Nanobody design against a HEAT repeat protein

The target is a HEAT repeat domain-containing protein from Micrococcaceae.

Target sequence: MDRHDWDVHLPEPHRPRPDAGPVPPAAVLAGLESEDWQVREAACRVAGGQGVTEAERALEGLLADPDPRVRSAAAHALGTVGRESAARVLHGLVMDPDSVLASAAEEALERIAERLGRPDLRPGTDY

Starting nanobody, numbered sequentially along the chain: QVQLVESGGGLVQAGDSLTLSCAASGRTSSVNIMGWFRQHPGKEREFVASIAWIGGITYYADSVKGRFTISRDDVKNMVYLQMNSLKPEDTAVYYCAAGRYPSRWDQAEFVDYWGQGTQVTVSS

This is the structural model for those sequences.
């Protein structure tokens, strides 16, 4: 019947704790500039999940990230927070040889077009 | 439909610095990445450095990392390569390059537009 110091060991210590409040936009932006690709990827997911519209420009830049997982995470996040400038970049990526990025760009364009009421932004249009 | 014009090449001594410039004109809206490749005598073009059009993320070949810096002036549509601590092995024709695919930031086969090239010669 041992009592554990249950505050010392979390099952995945590099993951955010479930009861933390929203990540402030400034912290999301800092994470997008991290030298650690895992932090950059996580920051993309948070930006999309929390609707951090301030992150749009940084996310657009991460479409060129050296890590392919960061590239696809940035594309998915732009589906949530991206606007017409993001759609322009994503249209160039639907034919990208990285098929995961190309699929993410296609999905993001669908979401941007629907959110903005802009069917001319959908993939396959003459944008 | 994109035209790239390099300038700034020349003859320098080992240890010197040199800045290459590339002016881009035409329909640049499809360009997502720009950079520099170089060609040593008798060899294929090799990647030197590149910069993403949006966000400014930079990439460098290992052989130049820490010595070369790529940058961009959005207002002038210029890309620059600052080359410090030059070595004789940096002697090459340097080409400005532009392409659509940021996932292929270091692959010459995916470059859509090339400049004419500018000679850099570094003497001992």
């Amino acid at each position: 019947m041992d009592r554990h110091d249950w505050d010392v060991h979390l099952p995945e210590p590099h993951r955010p704790r479930p009861d933390a409040g929203p990540v402030p936009p400034a912290a999301v932006l800092a994470g997008l500039e991290s030298e650690d690709w895992q932090v950059r990827e996580a920051a993309c997911r948070v930006a999309g999940g929390q609707g951090v519209t301030e992150a749009e420009r940084a996310l657009e830049g991460l479409l060129a990230d050296p890590d392919p997982r960061v590239r696809s995470a940035a594309a998915h996040a732009l589906g949530t927070v991206g606007r017409e400038s993001a759609a322009r970049v994503l249209h160039g990526l639907v034919m990208d040889p990285d098929s995961v990025l190309a699929s993410a760009a296609e999905e993001a364009l669908e979401r941007i077009a629907e959110r903005l009421g802009r069917p001319d932004l959908r993939p396959g249009t003459d944008y | 439909q994109v035209q790239l014009v390099e300038s700034g090449g020349g003859l320098v001594q080992a240890g010197d610095s040199l800045t290459l410039s590339c002016a881009a004109s035409g329909r640049t809206s499809s360009v997502n990445i720009m950079g520099w490749f170089r060609q040593h005598p008798g060899k294929e073009r090799e990647f030197v450095a590149s910069i993403a059009w949006i966000g400014g993320i930079t990439y460098y070949a290992d052989s130049v990392k820490g010595r070369f810096t790529i940058s961009r002036d959005d207002v002038k549509n210029m890309v620059y390569l600052q080359m410090n601590s030059l070595k004789p092995e940096d002697t090459a024709v340097y080409y400005c390059a532009a392409g659509r695919y940021p996932s292929r930031w270091d692959q010459a086969e995916f470059v859509d537009y090339w400049g004419q090239g500018t000679q850099v010669t570094v003497s001992s």

All structures and binding outcomes here are computed predictions, not measurements.

1. The starting binder, the current lead for now, takes G to T at position 55 and Y to R at position 59 in CDR2, and Y to W at position 101 in CDR3. It has no reliable pose, so the old residues have no assignable contacts. The variant's predicted grip on the target is looser than before. It cannot be placed reliably either, which leaves the loss unexplained.

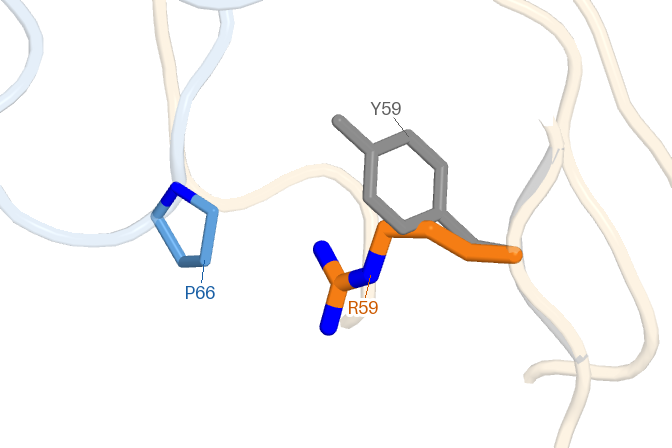
Y to R at position 59 near target P66, with the old binder laid onto the new pose (old side chain gray, new orange, target residues blue). These views use one predicted model apiece and draw its polar contacts as dashes; a bond that most other predictions lack is treated as absent in the text.

2. The replacements are A to T at position 52 and I to P at position 54, both CDR2 residues without known partners. In this variant, the binder's modelled hold on the target is weaker. Threonine adds a hydroxyl and proline restricts the backbone, but no dependable pose links either to the result.

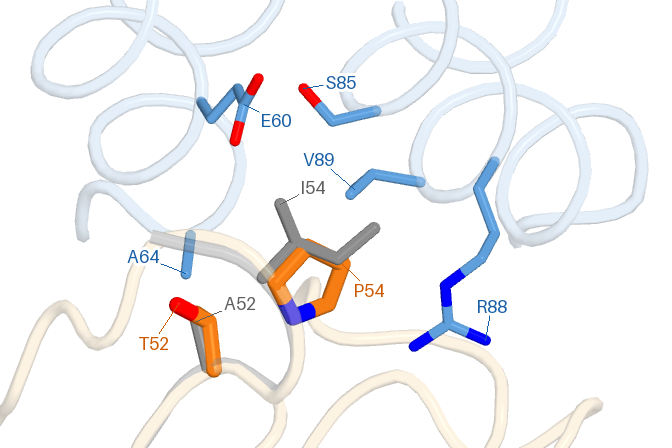
A to T at position 52 and I to P at position 54 near target E60, A64 and V89, with the old binder overlaid.

3. This design combines N to A at position 32 in CDR1 with R to G at position 100 and S to N at position 103 in CDR3, none with defined contacts. The predicted verdict is detrimental. Placement stays uncertain, so contacts offer no reason.

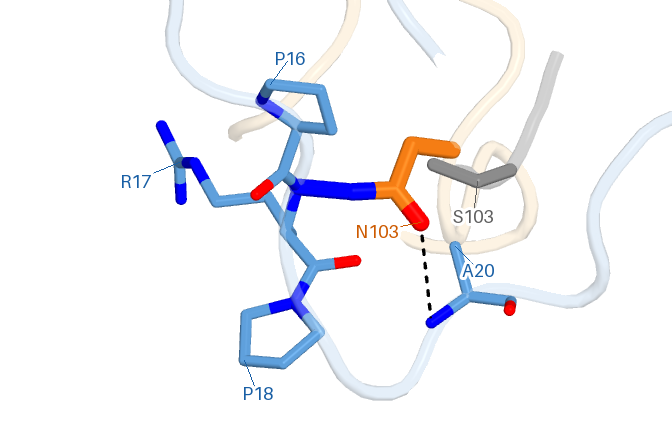
S to N at position 103 near target P16, R17 and P18, with the old binder overlaid.

4. Next come I to V at position 57 in CDR2 and R to K at position 100, again with no established partners. If the binder takes on both, its engagement with the target will likely be impaired. These conservative replacements yield no trustworthy pose to interpret, and the starting sequence remains the current lead.

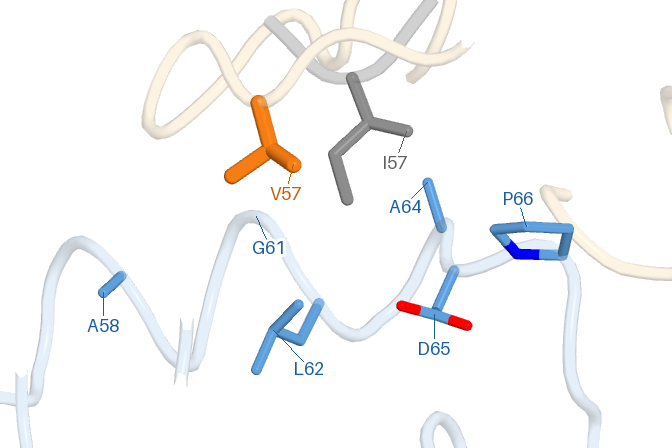
I to V at position 57 near target G61, L62 and A64.

5. The replacements are I to P at position 54, Y to V at position 101 and P to I at position 102, with the old contacts unknown. The variant's predicted grip is tighter than before, and it becomes the current lead. A pose emerges: binder P54 rests against target E60 and V89, and binder V101 against target P97. Binder I102 meets target A64 and L93 and forms a backbone hydrogen bond to target D96. Isoleucine offers a branched nonpolar side chain and a backbone NH that proline lacks, which may help, though the credit belongs to the three replacements together.

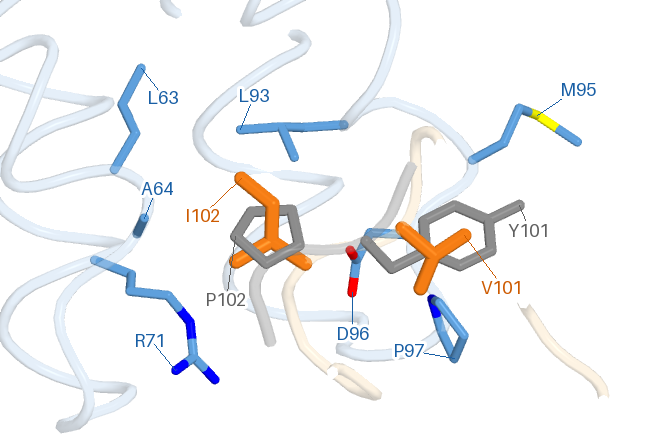
P to I at position 102 and Y to V at position 101 near target A64, L93, D96 and P97.

6. This design makes S to Y at position 103 and F to L at position 110, both in CDR3. Binder S103 hydrogen-bonds to target D96 through backbone and side chain, and binder F110 lies against target P97. The variant's computed hold is much weaker. The defined pose disappears, perhaps because tyrosine is too long to reproduce serine's bond, or because leucine covers the proline less well than a ring does.

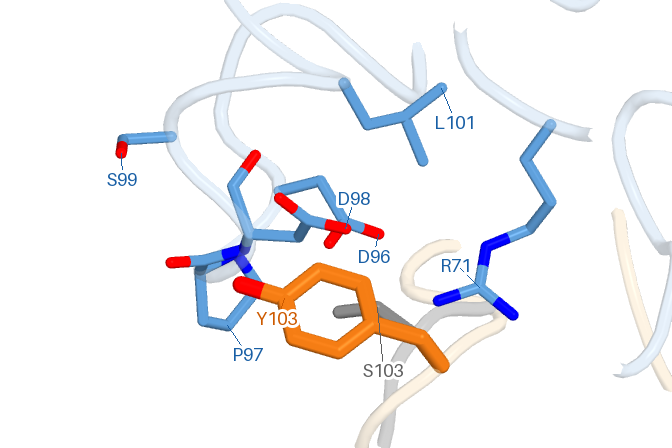
S to Y at position 103 near target R71, D96 and P97, laid onto the earlier pose.

7. Here P to K at position 54 accompanies S to Y at position 103 and F to K at position 110. Binder P54 touches target E60 and V89, while binder S103 and F110 engage target D96 and P97, respectively. The predicted verdict is strongly detrimental. No reliable placement survives. Two nonpolar contact residues become charged as the small serine is lost, and any of these changes could be responsible.

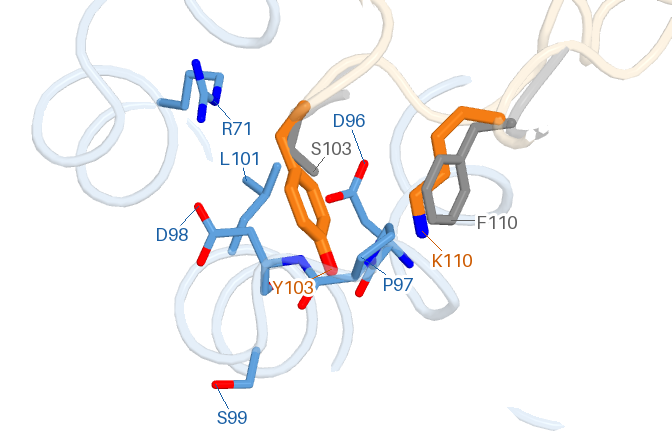
S to Y at position 103 and F to K at position 110 near target D96 and P97, laid onto the earlier pose.

8. The replacements are A to F at position 52 and S to Y at position 103. Binder A52 grazes target A64, and binder S103 bonds to target D96. With both in place, engagement will likely be impaired. The pose is again uncertain. Every design carrying Y103 has lost ground, suggesting crowding beside target D96, but none tests it alone.

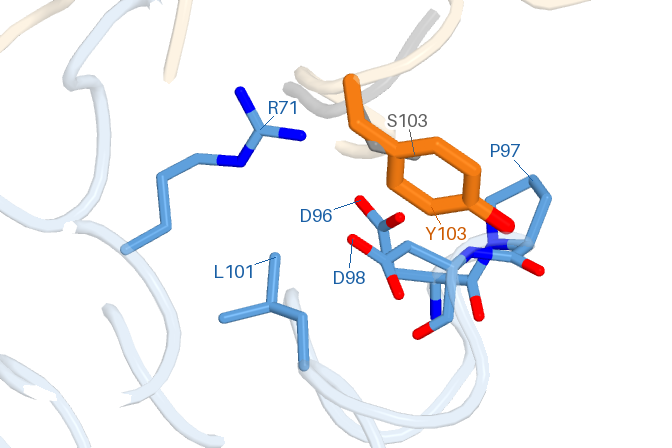
S to Y at position 103 near target R71, D96 and L101, laid onto the earlier pose.

9. This design has S to W at position 29, N to I at position 32 and R to H at position 104. In CDR1, S29 brushes target R88, and N32 skims target V89, G92 and L93; binder R104 leans on target P97. The modelled grip is much looser than before. The binder has no settled position. Added CDR1 bulk or lost positive charge beside the target's acidic loop could each account for this.

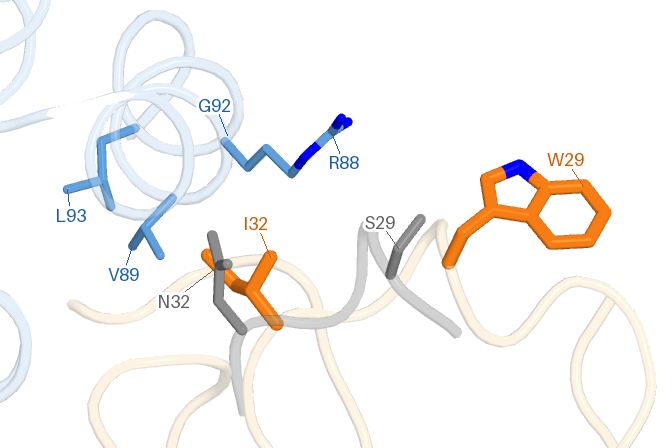
N to I at position 32 and S to W at position 29 near target R88, V89, G92 and L93.

10. The replacements are S to D at position 29, V to Y at position 101 and Q to P at position 107. Binder S29 lightly touches target R88, binder V101 meets target P97, and binder Q107 has no consistent partner. The predicted hold is much weaker. The pose is lost, possibly because the restored tyrosine crowds the interface or proline distorts CDR3.

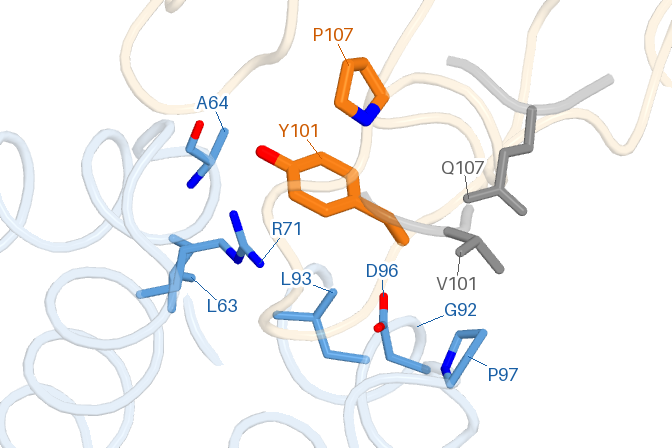
V to Y at position 101 and Q to P at position 107, with target L93, D96 and P97, laid onto the earlier pose.

11. This design pairs I to F at position 33 with A to T at position 52. Binder I33, in CDR1, makes no stable contact, and binder A52 grazes target A64. The predicted verdict is strongly beneficial, and this becomes the current lead. F33 still has no regular partner, and T52 still only grazes target A64. Elsewhere, binder I57 gains target G61, and binder I102 gains target L63 and V89. Binder V101 leaves target P97, and the backbone bonds from binder I102 and S103 to target D96 disappear. The pair may act indirectly, seating the loops better against the target's helices. T52 also appeared in design 2, so its value may depend on context, or F33 may drive the gain.

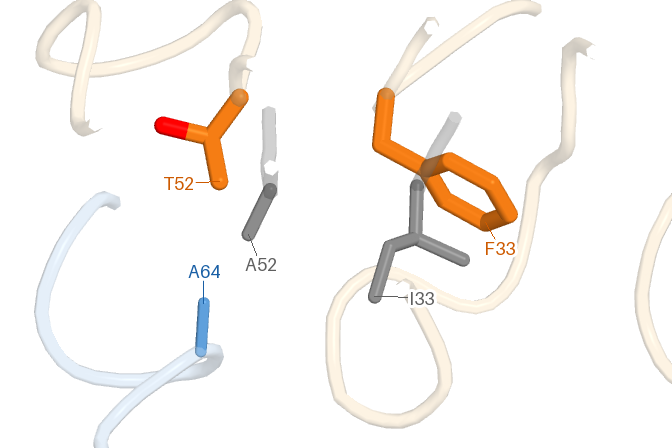
A to T at position 52 and I to F at position 33, with target A64.

12. Next are I to L at position 102 and F to D at position 110. Binder I102 nestles among target L63, A64, V89 and L93, and binder F110 covers target P97. If the binder takes on both, engagement will likely be severely impaired. No dependable pose remains. Aspartate is a poor match for a proline ring, and leucine's different branching may also matter.

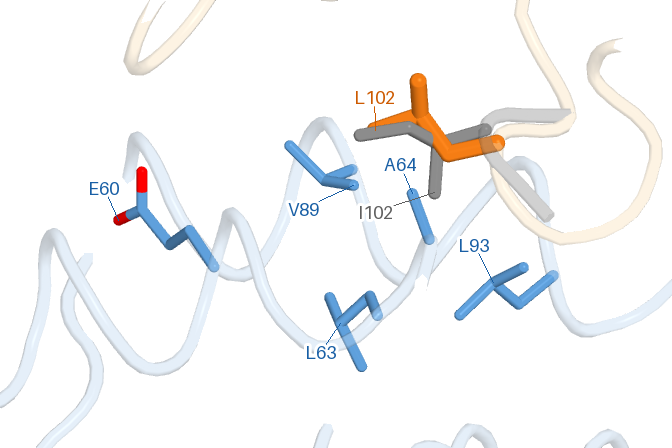
I to L at position 102 near target L63, A64, V89 and L93, laid onto the earlier pose.

13. The single replacement is W to L at position 105 in CDR3. The tryptophan lies against target A64 and hydrogen-bonds to its backbone. The variant's predicted grip is looser than before. L105 keeps the packing but loses the bond, and the binder shifts. Binder P54 trades target E60 for R88, binder I57 trades target G61 for E60, binder Y59 bonds to the target E60 backbone, and binder N32 leaves target V89. The indole NH, which leucine lacks, probably helps fix the orientation.

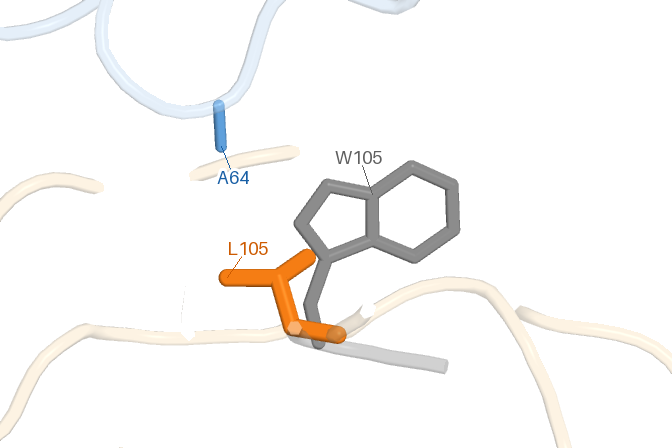
W to L at position 105 beside target A64.

14. This design makes Y to R at position 59, I to S at position 102 and F to W at position 110. Binder Y59 bonds to the target A64 backbone and touches target P66, binder I102 fills the nonpolar patch around target L63 and L93, and binder F110 meets target P97. The computed hold is much weaker. In a shifted pose, binder R59 lies along target D65 and P66, binder W110 retains target P97, and binder S102 only skims target A64, L93 and D96. Binder V101 and S103 gain contacts, but binder R104 loses its salt bridge to target D96. Lost nonpolar bulk at 102 and the missing tyrosine bond are plausible causes.

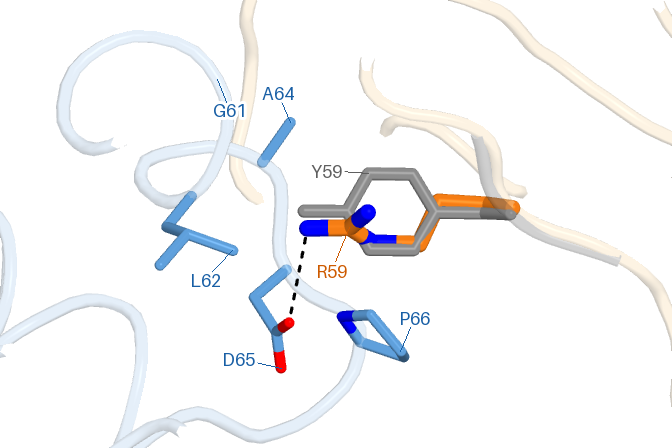
Y to R at position 59 near target A64, D65 and P66, with the old binder overlaid.

15. The single replacement is W to L at position 53, a CDR2 residue with no persistent target contact. The predicted verdict is beneficial, and the variant becomes the current lead. Binder L53 just reaches target R57, and binder I57 adds packing against target L62. The smaller side chain may let CDR2 settle closer, although these modest changes do not fully explain the gain.

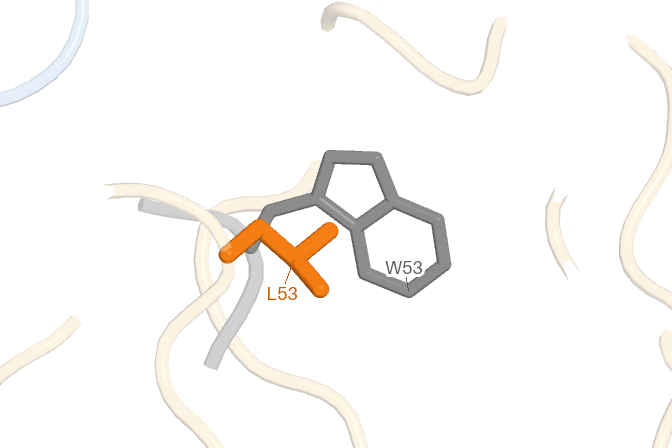
W to L at position 53, with no target residue near enough to draw.

16. The replacements are N to W at position 32, Y to V at position 59 and I to Y at position 102. Binder N32 touches target V89; binder Y59 bonds to the target A64 backbone and rests on target A64 and P66; binder I102 contacts target L63, V89 and L93. With all three, engagement will likely be severely impaired. Placement becomes unreliable. Valine cannot supply tyrosine's hydrogen bond, and the new aromatic rings may overfill their sites.

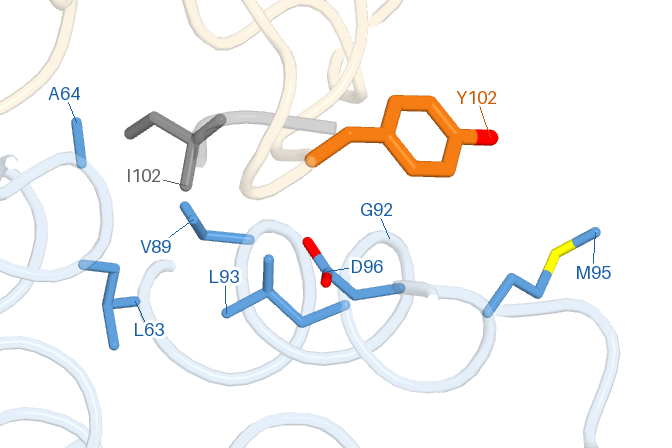
I to Y at position 102 near target L63, V89 and L93, laid onto the earlier pose.

17. The single replacement is Y to L at position 59, where tyrosine covers target A64 and P66 and bonds to the A64 backbone. The modelled grip is much looser than before. L59 finds no lasting partner and the pose moves: binder T52 and I57 settle on target A64, binder P54 trades target E60 for V89, and binder N32 and I57 leave target V89 and G61, respectively. Nonpolar character alone appears insufficient here; tyrosine's reach, ring and hydroxyl probably work together.

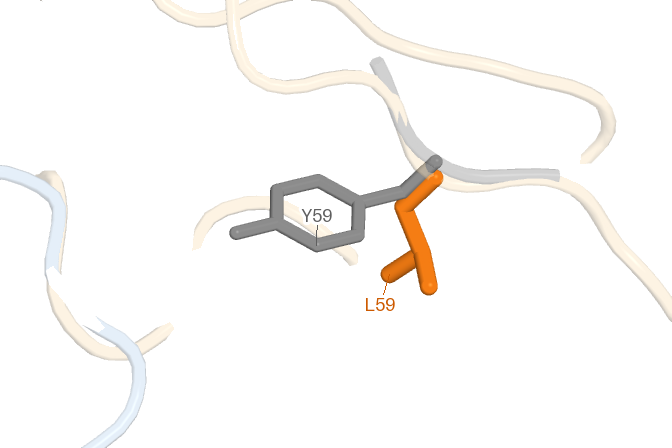
Y to L at position 59, with the old binder overlaid and no target residue near enough to draw.

18. This design pairs R to K at position 100 with I to R at position 102. Binder R100 lies against target G92, and binder I102 against target L63, V89 and L93. The predicted hold is much weaker. No credible pose remains. Placing a charge in a nonpolar patch seems the likelier cause, though K100, also present in design 4, may contribute.

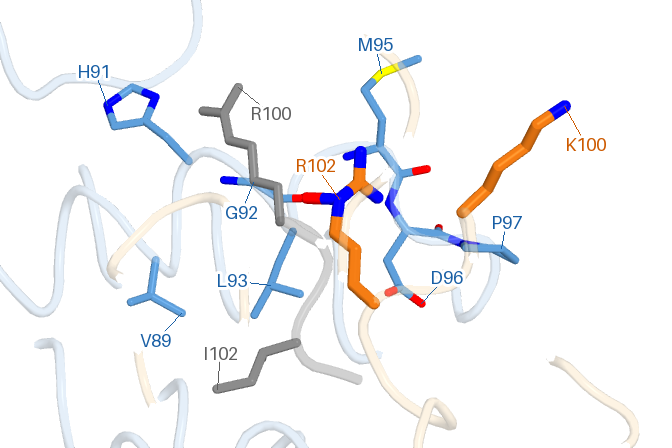
I to R at position 102 and R to K at position 100 near target V89, G92 and L93.

The best overall is design 15, which carries F33, T52, L53, P54, V101 and I102 as its replacements. It is predicted to bind far better than the start, with moderate confidence in the modelled interface.

Final sequence: QVQLVESGGGLVQAGDSLTLSCAASGRTSSVNFMGWFRQHPGKEREFVASITLPGGITYYADSVKGRFTISRDDVKNMVYLQMNSLKPEDTAVYYCAAGRVISRWDQAEFVDYWGQGTQVTVSS

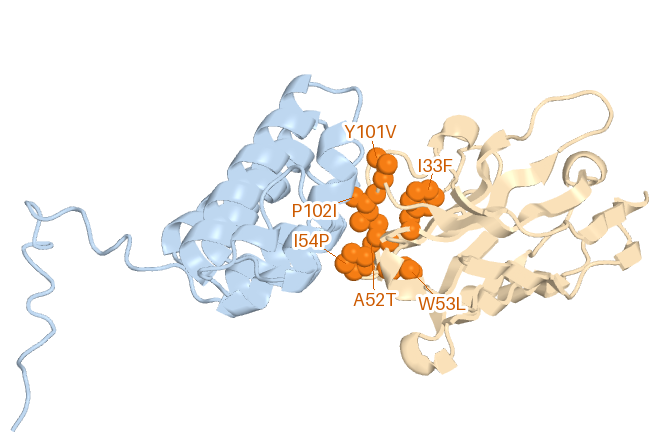
The whole final complex, with the target pale blue, the binder pale orange and side chains that differ from the start as orange spheres.

The predictions favor a binder that covers the target's nonpolar helical surface and anchors itself with hydrogen bonds nearby. Isoleucine at binder position 102 suits target L63, V89 and L93. Binder Y59 and W105 supply aromatic side chains that both pack against target A64 and bond to its backbone. These two have the clearest support, since leucine alone at either position weakens predicted binding, greatly so at 59.

At the target's D96 and P97 loop, the favored binder residues are a small hydrogen-bonding S103, a positive R104 for the salt bridge and an aromatic F110, although these were only changed alongside other positions. Binder P54 and I57 add compact nonpolar packing along target E60 to L62, while binder N32 and R100 meet target V89 and G92. Residues with little direct contact also count: the predictions prefer F33 with T52, and leucine over tryptophan at 53. Binder framework R72 sits near the like-charged target R57, a possible liability that remains untested.

The predictions argue against removing the hydrogen-bonding rings at 59 and 105. With less certainty, because the replacements came in groups, they also disfavor tyrosine at 103, charge at 110, and polar, charged, aromatic or even differently branched side chains at 102.